Nanobody mutations against a Bacteroides DUF3788 family protein

The nanobody covered a patch of strands and adjoining loops, a mix of aromatic, aliphatic and charged side chains, on a DUF3788 family protein from an unclassified Bacteroides. All structures were modelled, so every effect on binding described here is a prediction rather than a measurement.

Target sequence: MSENVFLSKDVNPTEELIKANLADNYAQLEEIRKFIDDTFGETLEEWKNYGEKIGWLLKKLYKKRNLFFITVCDGYFNVTFVFGDKAVDSIVDSEISPSLKTALMEARKYAEGRGLSIKVEDDIYLPDIKKLLQIKVNN

Starting nanobody: EVQLVESGGGLVQTGGSLRLSCTASGSLSDFGSMGWYRQVPGTQYELVAGILNRVKIKYEDSVKGRFTISRDNAKNTLYLQMNSLKPEDTGMYYCAGSIFFPLMESWGQGTQVTVSS

Backbone model:
């Protein structure tokens, strides 16, 4: 069952709908956006619908690279990264929260790499997401 | 939930061939990526062959030239043709895929391939 509030192809996500669904955690999304703008400069956001099971995802792109995907849920959002082996090694050697390191190391390694999804329901993981973004860009 | 079911494993002598099949309970064409992974118990899964973004084919170096992955959407089946098999190819082979990586992933229960010397 998808927790994505934006499943229907017929309903395009708007900023008003994002804000309404995220409520207090819209501030967390805005902080991530600000960090990206301040740190990496010109980036793109792209909404795409990947069918009725996945729904709409917000892609954040830097120099044609997908930095992460965001899934908007009821009162929270998920940030999903894909990391290759070099990035995984960097994350393990970093001060990223141990729970995220554990989740990443337990993730199955696919041809695409390893996925890491972070539930943002408060500000606890924001410092980690900022560090993960820097690692993603550098690898 | 889409279930993946592998078949075609078995015991074969060195130099032999096997063809693995993977069928999906739903439509295989919904998967953005699919692949074959193998594991010797107590080790991590390793990619054998994959089809990424519906079209890009990737092989693990040790199987290049010997193994061929293919997908037949009309038959709703993913295949792995394994030729010139070696004892090092012994392991449990899993069909796995995702509708949009890393989201909505599915794994089969596996099929054993045993290559005797």
């Amino acid at each position: 069952m998808s927790e994505n509030v934006f499943l229907s192809k017929d309903v395009n996500p708007t900023e008003e709908l994002i804000k309404a669904n995220l409520a207090d955690n819209y501030a967390q999304l805005e902080e991530i956006r600000k960090f990206i703008d301040d740190t990496f400069g010109e980036t793109l956001e792209e909404w795409k619908n990947y069918g009725e099971k996945i729904g709409w995802l917000l892609k954040k792109l830097y120099k044609k690279r997908n930095l992460f995907f965001i899934t908007v849920c009821d009162g929270y959002f998920n940030v999903t990264f894909v990391f290759g082996d070099k990035a995984v090694d960097s994350i393990v050697d970093s001060e990223i929260s141990p729970s995220l390191k554990t989740a990443l190391m337990e993730a199955r390694k696919y041809a695409e790499g390893r996925g890491l999804s972070i539930k943002v329901e408060d500000d606890i993981y924001l410092p980690d997401i900022k560090k993960l973004l820097q690692i993603k860009v550098n690898n | 939930e889409v279930q993946l079911v592998e078949s075609g494993g078995g015991l074969v002598q060195t130099g032999g061939s096997l063809r693995l099949s993977c069928t999906a309970s739903g439509s295989l064409s919904d998967f953005g990526s699919m692949g074959w992974y193998r594991q010797v118990p107590g080790t991590q899964y390793e990619l054998v062959a994959g089809i990424l973004n519906r079209v890009k084919i990737k092989y693990e170096d040790s199987v290049k030239g010997r193994f061929t992955i293919s997908r037949d959407n009309a038959k709703n089946t993913l295949y792995l043709q394994m030729n010139s098999l070696k004892p090092e190819d012994t392991g449990m082979y899993y069909c796995a895929g995702s509708i949009f990586f890393p989201l909505m992933e599915s794994w089969g229960q596996g099929t054993q391939v045993t290559v005797s010397s």

Residues are numbered sequentially along each chain, without an antibody numbering scheme. The starting nanobody served as the first lead.

1. L52G, in CDR2, was expected to enhance affinity. Leucine had rested against target Ala111 and Glu112, which glycine only grazed, but the backbone of binder Asn53 gained a hydrogen bond to Glu112. Removing the side chain probably let the two loops settle together differently. This became the current lead.

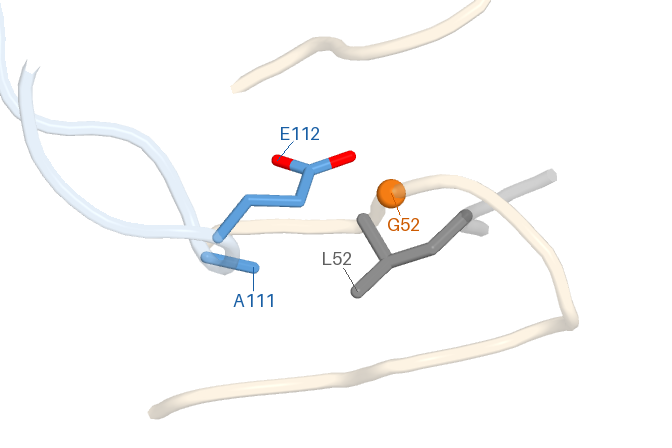
L52G beside target Ala111 and Glu112, with the old side chain gray, the new one orange and target residues blue. Here and below, any dashes link polar atoms that lie close in one sampled model; the description keeps to bonds found in a majority of the models.

2. G50S and N53Q in CDR2, with A96G and S98R in CDR3, ranked far worse. No reliable binding geometry emerged. In the lead, these positions had lain against target Ala111, Glu112, Arg108 and Tyr110, respectively. Added bulk, or an arginine near Arg108, may have disturbed that fit, though no single mutation could be blamed.

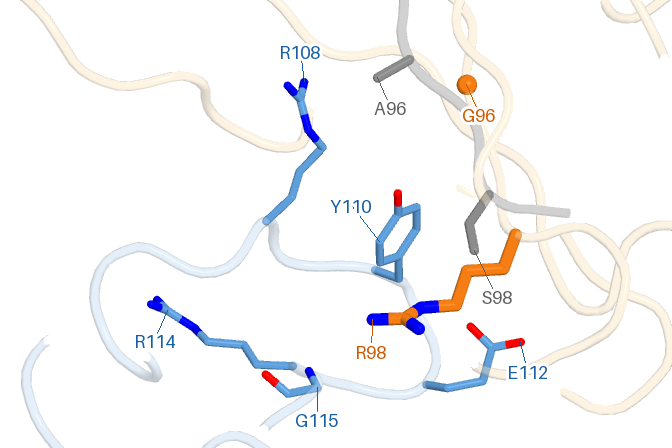
S98R and A96G with target Arg108, Tyr110 and Glu112.

3. The predicted effect of K58N in CDR2, with S98G and M104E in CDR3, was strongly negative. Asn58 gave up a salt bridge to target Asp85, while also removing a positive charge near target Lys109. Gly98 lost contact with target Tyr110, and Glu104 paired with target Lys53 but left Ile54. The new salt bridge apparently could not make up for the losses.

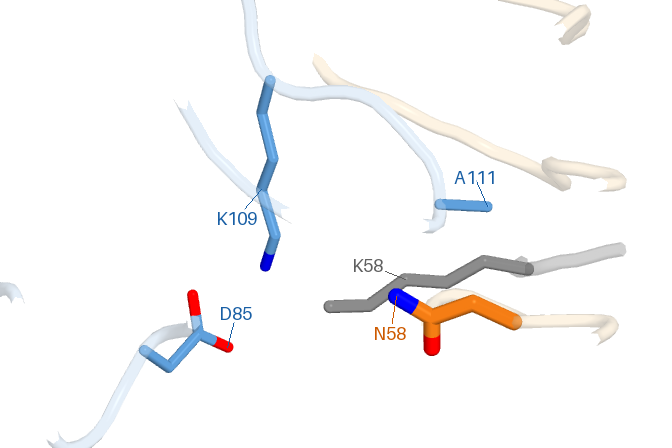
K58N with target Asp85, Lys109 and Ala111.

4. G52V, in CDR2, was predicted to be severely damaging. The complex could no longer be modelled with confidence. Since glycine had also outranked leucine, space beside target Ala111 and Glu112 was probably limited, and valine's branch close to the backbone may have been especially awkward.

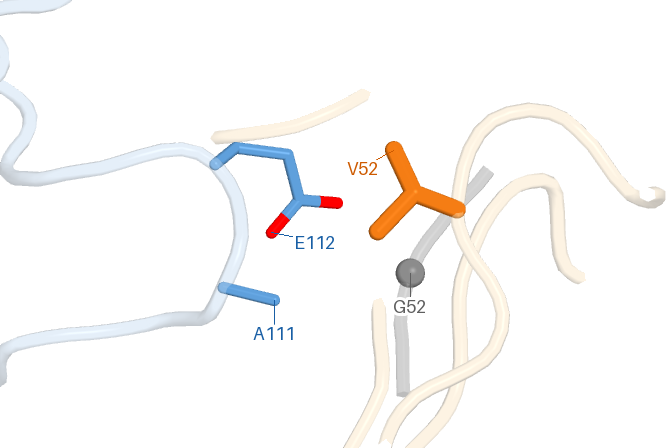
G52V beside target Ala111 and Glu112.

5. K56R in CDR2, with G97N, F100Y and L103F in CDR3, ranked much worse. The model found no dependable placement. Binder Lys56 and Gly97 had bordered target Ala111 and Tyr110, while Phe100 and Leu103 had shared the hydrophobic surface around target Ile54 and Phe69. All four replacements were larger, so crowding was a plausible cause.

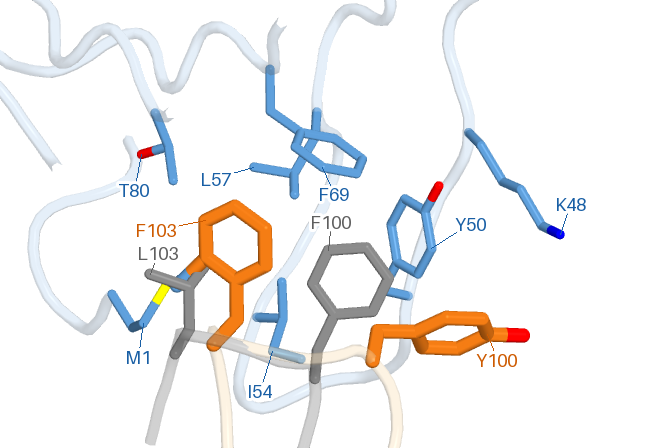
L103F and F100Y with target Tyr50, Ile54, Leu57 and Phe69.

6. G32H in CDR1, with S98V and P102T in CDR3, was expected to reduce affinity. His32 only brushed target Tyr50 and Glu112, and Val98 lay on Tyr110 as serine had. Thr102 kept proline's contact with target Gly115 but lost Phe69 and Thr80, and binder Phe101 left Gly113 and Arg114. The CDR3 tip seemed less well seated.

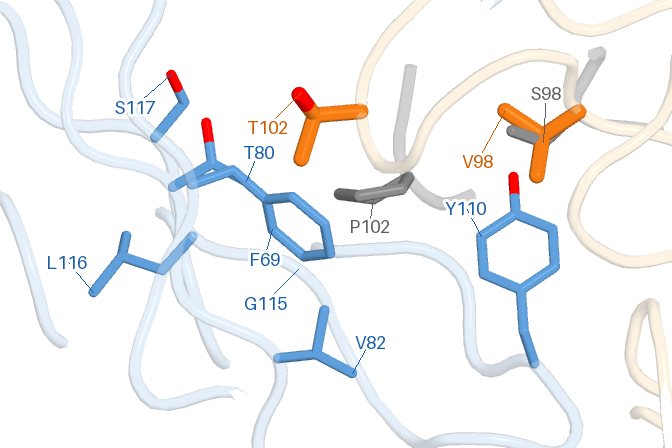
P102T and S98V with target Phe69, Thr80, Tyr110 and Gly115.

7. Combining K58N in CDR2 with L103I and M104V in CDR3 had a large negative predicted effect. With no trustworthy complex, the new contacts could not be read. The mutations removed the lysine that paired with target Asp85 and reshaped both side chains that had shared target Ile54, and their contributions could not be separated.

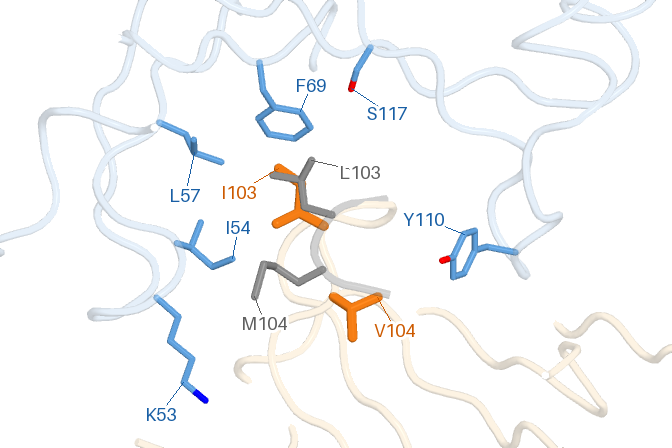
L103I and M104V with target Lys53, Ile54, Leu57 and Phe69.

8. F100I, F101P and M104V, all in CDR3, were predicted to be advantageous. Ile100 retained target Tyr50, Leu57 and Phe69, Val104 retained Ile54, and binder Ile99 gained Tyr50. Pro101 touched only target Tyr110, whereas phenylalanine had also reached Val82 and Glu112 through Arg114. The smaller footprint did not explain the gain, although proline may have stiffened the loop in a useful shape. All three mutations entered the current lead.

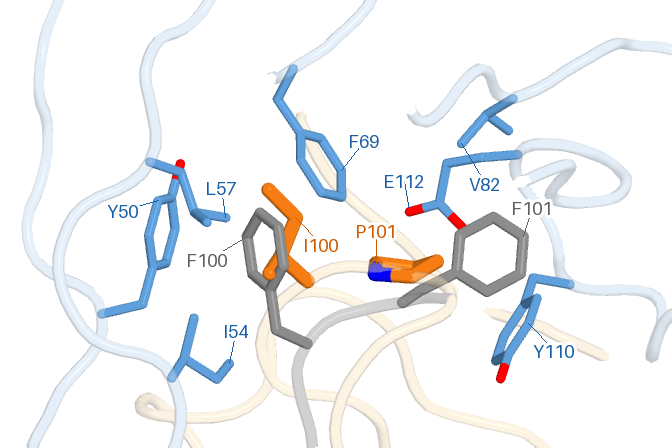
F101P and F100I with target Tyr50, Leu57, Phe69 and Tyr110.

9. P102T alone, in CDR3, was expected to reduce affinity sharply. Threonine hydrogen-bonded to the backbone of target Gly115 but lost proline's contact with Thr80. Binder Ile100 also left target Leu57, and binder Leu103 moved from Ile54 and Phe69 to Thr80. In this setting, the hydrogen bond seemed a poor trade for hydrophobic packing.

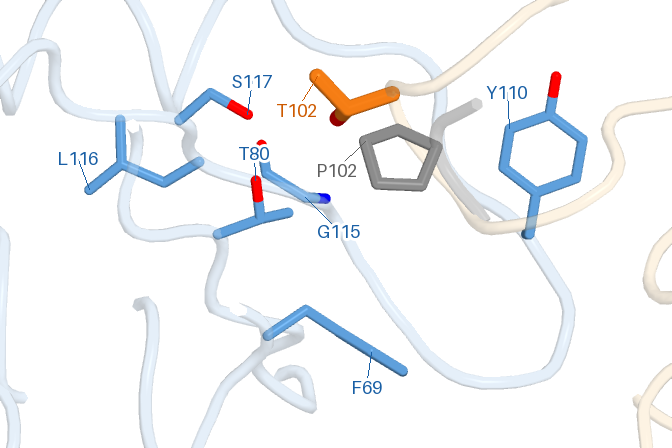
P102T with target Phe69, Thr80 and Gly115.

10. G32H, K58N, S98V and P102T, spanning all three CDRs, ranked better. His32 now hydrogen-bonded to target Glu112, Val98 stayed on Tyr110, and Asn58 shed both the Asp85 salt bridge and the like charge near Lys109. Thr102 left target Thr80 and Gly115 for Tyr110, making a hydrogen bond through its own backbone. Binder Pro101 gained target Val82 and Glu112, and binder Leu103 gained Leu57. Each mutation had appeared in an unsuccessful step, so the benefit probably depended on their combination and the remodelled CDR3. All four joined the current lead.

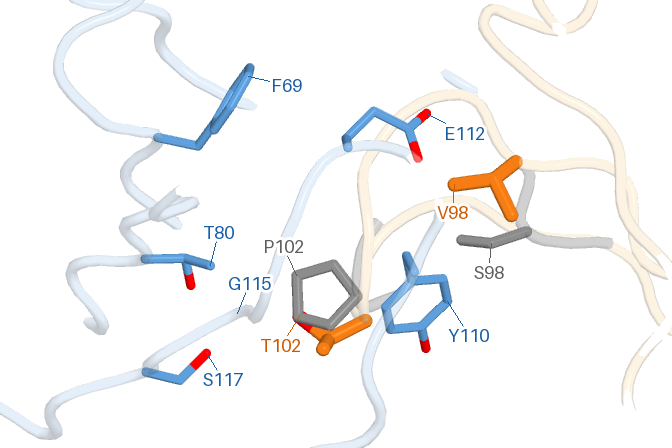
P102T and S98V with target Thr80, Tyr110, Glu112 and Gly115.

11. P101G, in CDR3, was predicted to be highly damaging. Proline's packing on target Val82, Tyr110 and Glu112 gave way to a backbone hydrogen bond with Thr80. The nanobody shifted, and its His32 lost target Glu112. Glycine offered neither a nonpolar side chain nor backbone restraint, and either could have mattered.

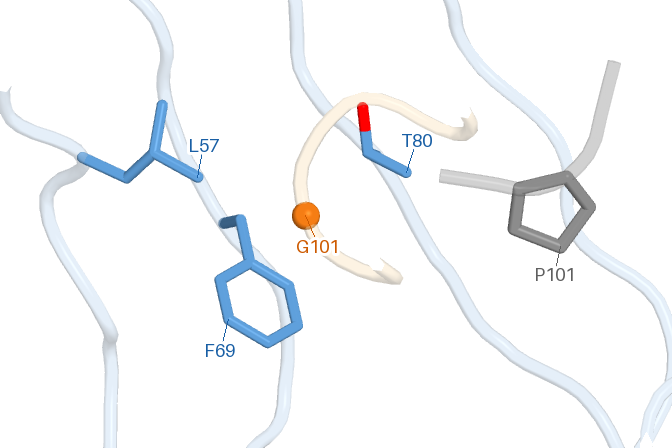
P101G with target Leu57, Phe69 and Thr80, the old binder laid onto the new pose.

12. H32N, V55G, T102G and V104E, spread over the three CDRs, ranked far worse. Asn32 lacked histidine's hydrogen bond to target Glu112, Gly55 left Ala111, and Gly102 left Tyr110. Glu104 merely grazed target Lys53, where valine had covered Tyr50 and Ile54. The binder moved, probably because several supports went at once.

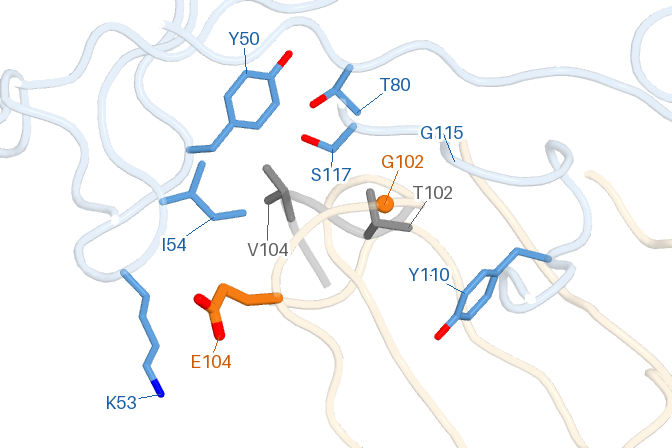
T102G and V104E with target Tyr50, Lys53, Ile54 and Tyr110.

13. For R54D, V55G and I57T in CDR2, with L103F in CDR3, the predicted effect was strongly negative. Binder positions 54 and 57 made no persistent contact before or after, while Gly55 lost target Ala111. Phe103 kept target Thr80 but exchanged Leu57 and Phe69 for Val82, Tyr110 and Gly115. The ring may have fitted leucine's site poorly, as the binder shifted and its His32 left target Glu112.

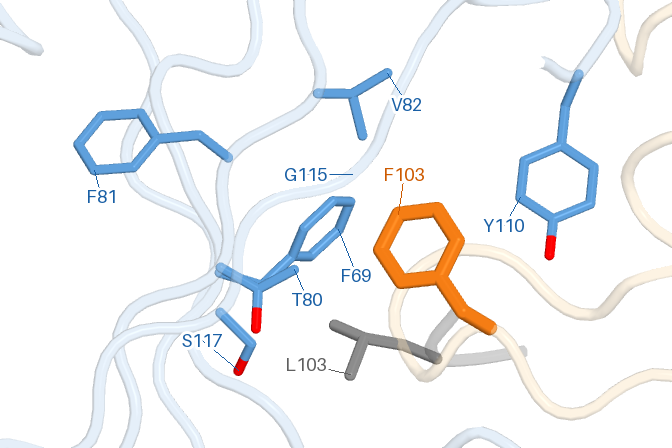
L103F with target Phe69, Thr80, Val82, Tyr110 and Gly115.

14. V55G in CDR2, with I99N, L103F and V104E in CDR3, was expected to reduce affinity greatly. Gly55 again lost target Ala111, and Phe103 again left Leu57 and Phe69 in a displaced complex. Asn99 moved from target Tyr50 to Ile54, and Glu104 held no lasting contact. Polar side chains probably suited the nonpolar Tyr50 and Ile54 surface poorly, though neither was tested alone.

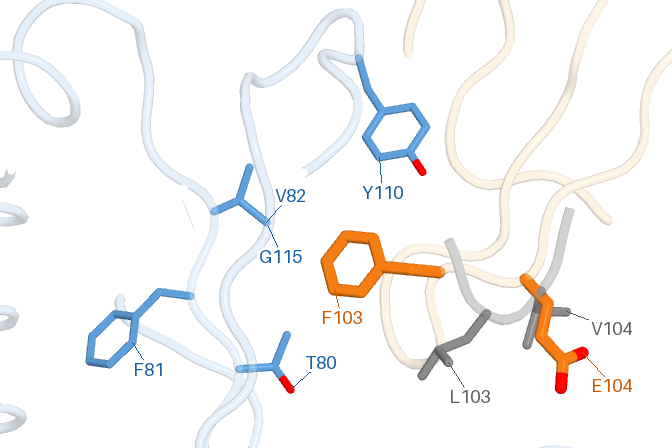
L103F and V104E with target Thr80, Tyr110 and Gly115, the old binder laid onto the new pose.

15. L103V, in CDR3, ranked worse. Valine kept target Thr80 but lost Leu57 and Phe69, which a new contact between binder Val98 and target Glu112 did not offset. Valine was probably too short to span the site.

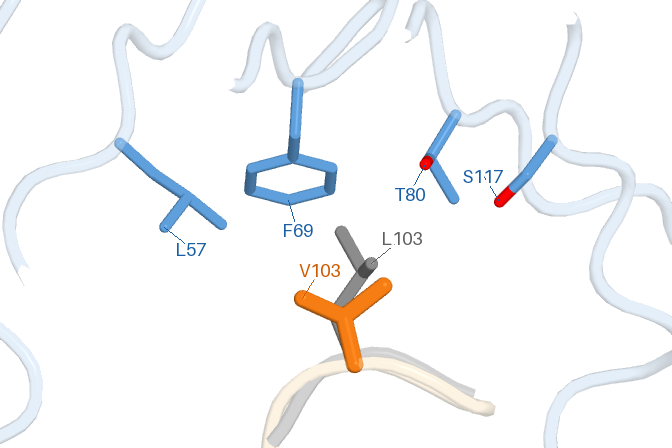
L103V with target Leu57, Phe69 and Thr80.

The lead from step 10 was the best design overall. It carried G32H, L52G, K58N, S98V, F100I, F101P, P102T and M104V, ranked far better than the start, and had a confidently predicted interface.

Final nanobody: EVQLVESGGGLVQTGGSLRLSCTASGSLSDFHSMGWYRQVPGTQYELVAGIGNRVKINYEDSVKGRFTISRDNAKNTLYLQMNSLKPEDTGMYYCAGVIIPTLVESWGQGTQVTVSS

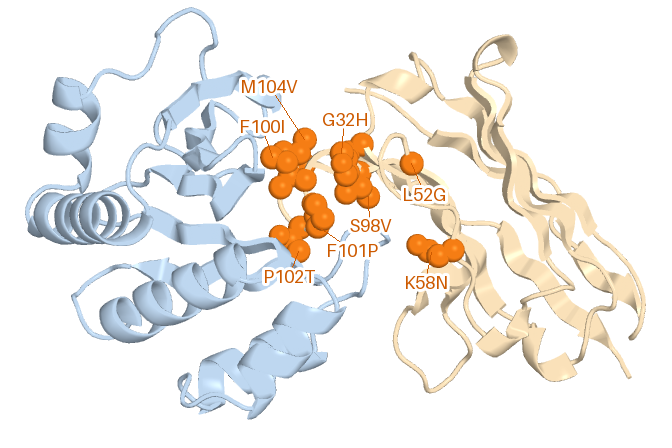
The final complex, with the target pale blue, the binder pale orange and side chains that differ from the start as orange spheres.

The predictions favored a binder that engaged two areas of this target. The surface formed by target Tyr50, Ile54, Leu57, Phe69 and Thr80 suited aliphatic CDR3 side chains: Ile99, Ile100, Val104 and especially Leu103, for which every replacement tried, alone or in a group, ranked worse. The target loop from Arg108 to Glu112 suited a mix of packing and hydrogen bonds. Binder Val98 and Pro101 lay against Tyr110, the Thr102 backbone and Glu105 hydrogen-bonded to it, and His32 and Ser33 bonded to Glu112. Binder Leu47 and Val55 covered Ala111, and framework Tyr37 and Trp107 met Arg108.

The models favored glycine at binder position 52 and argued against glycine at 101, valine at 103, and threonine at 102 without its accompanying mutations. Phe103, Glu104 and Gly55 also looked best avoided, although they were tested only in combinations. A new hydrogen bond or salt bridge was generally not predicted to pay off when it came at the cost of hydrophobic packing.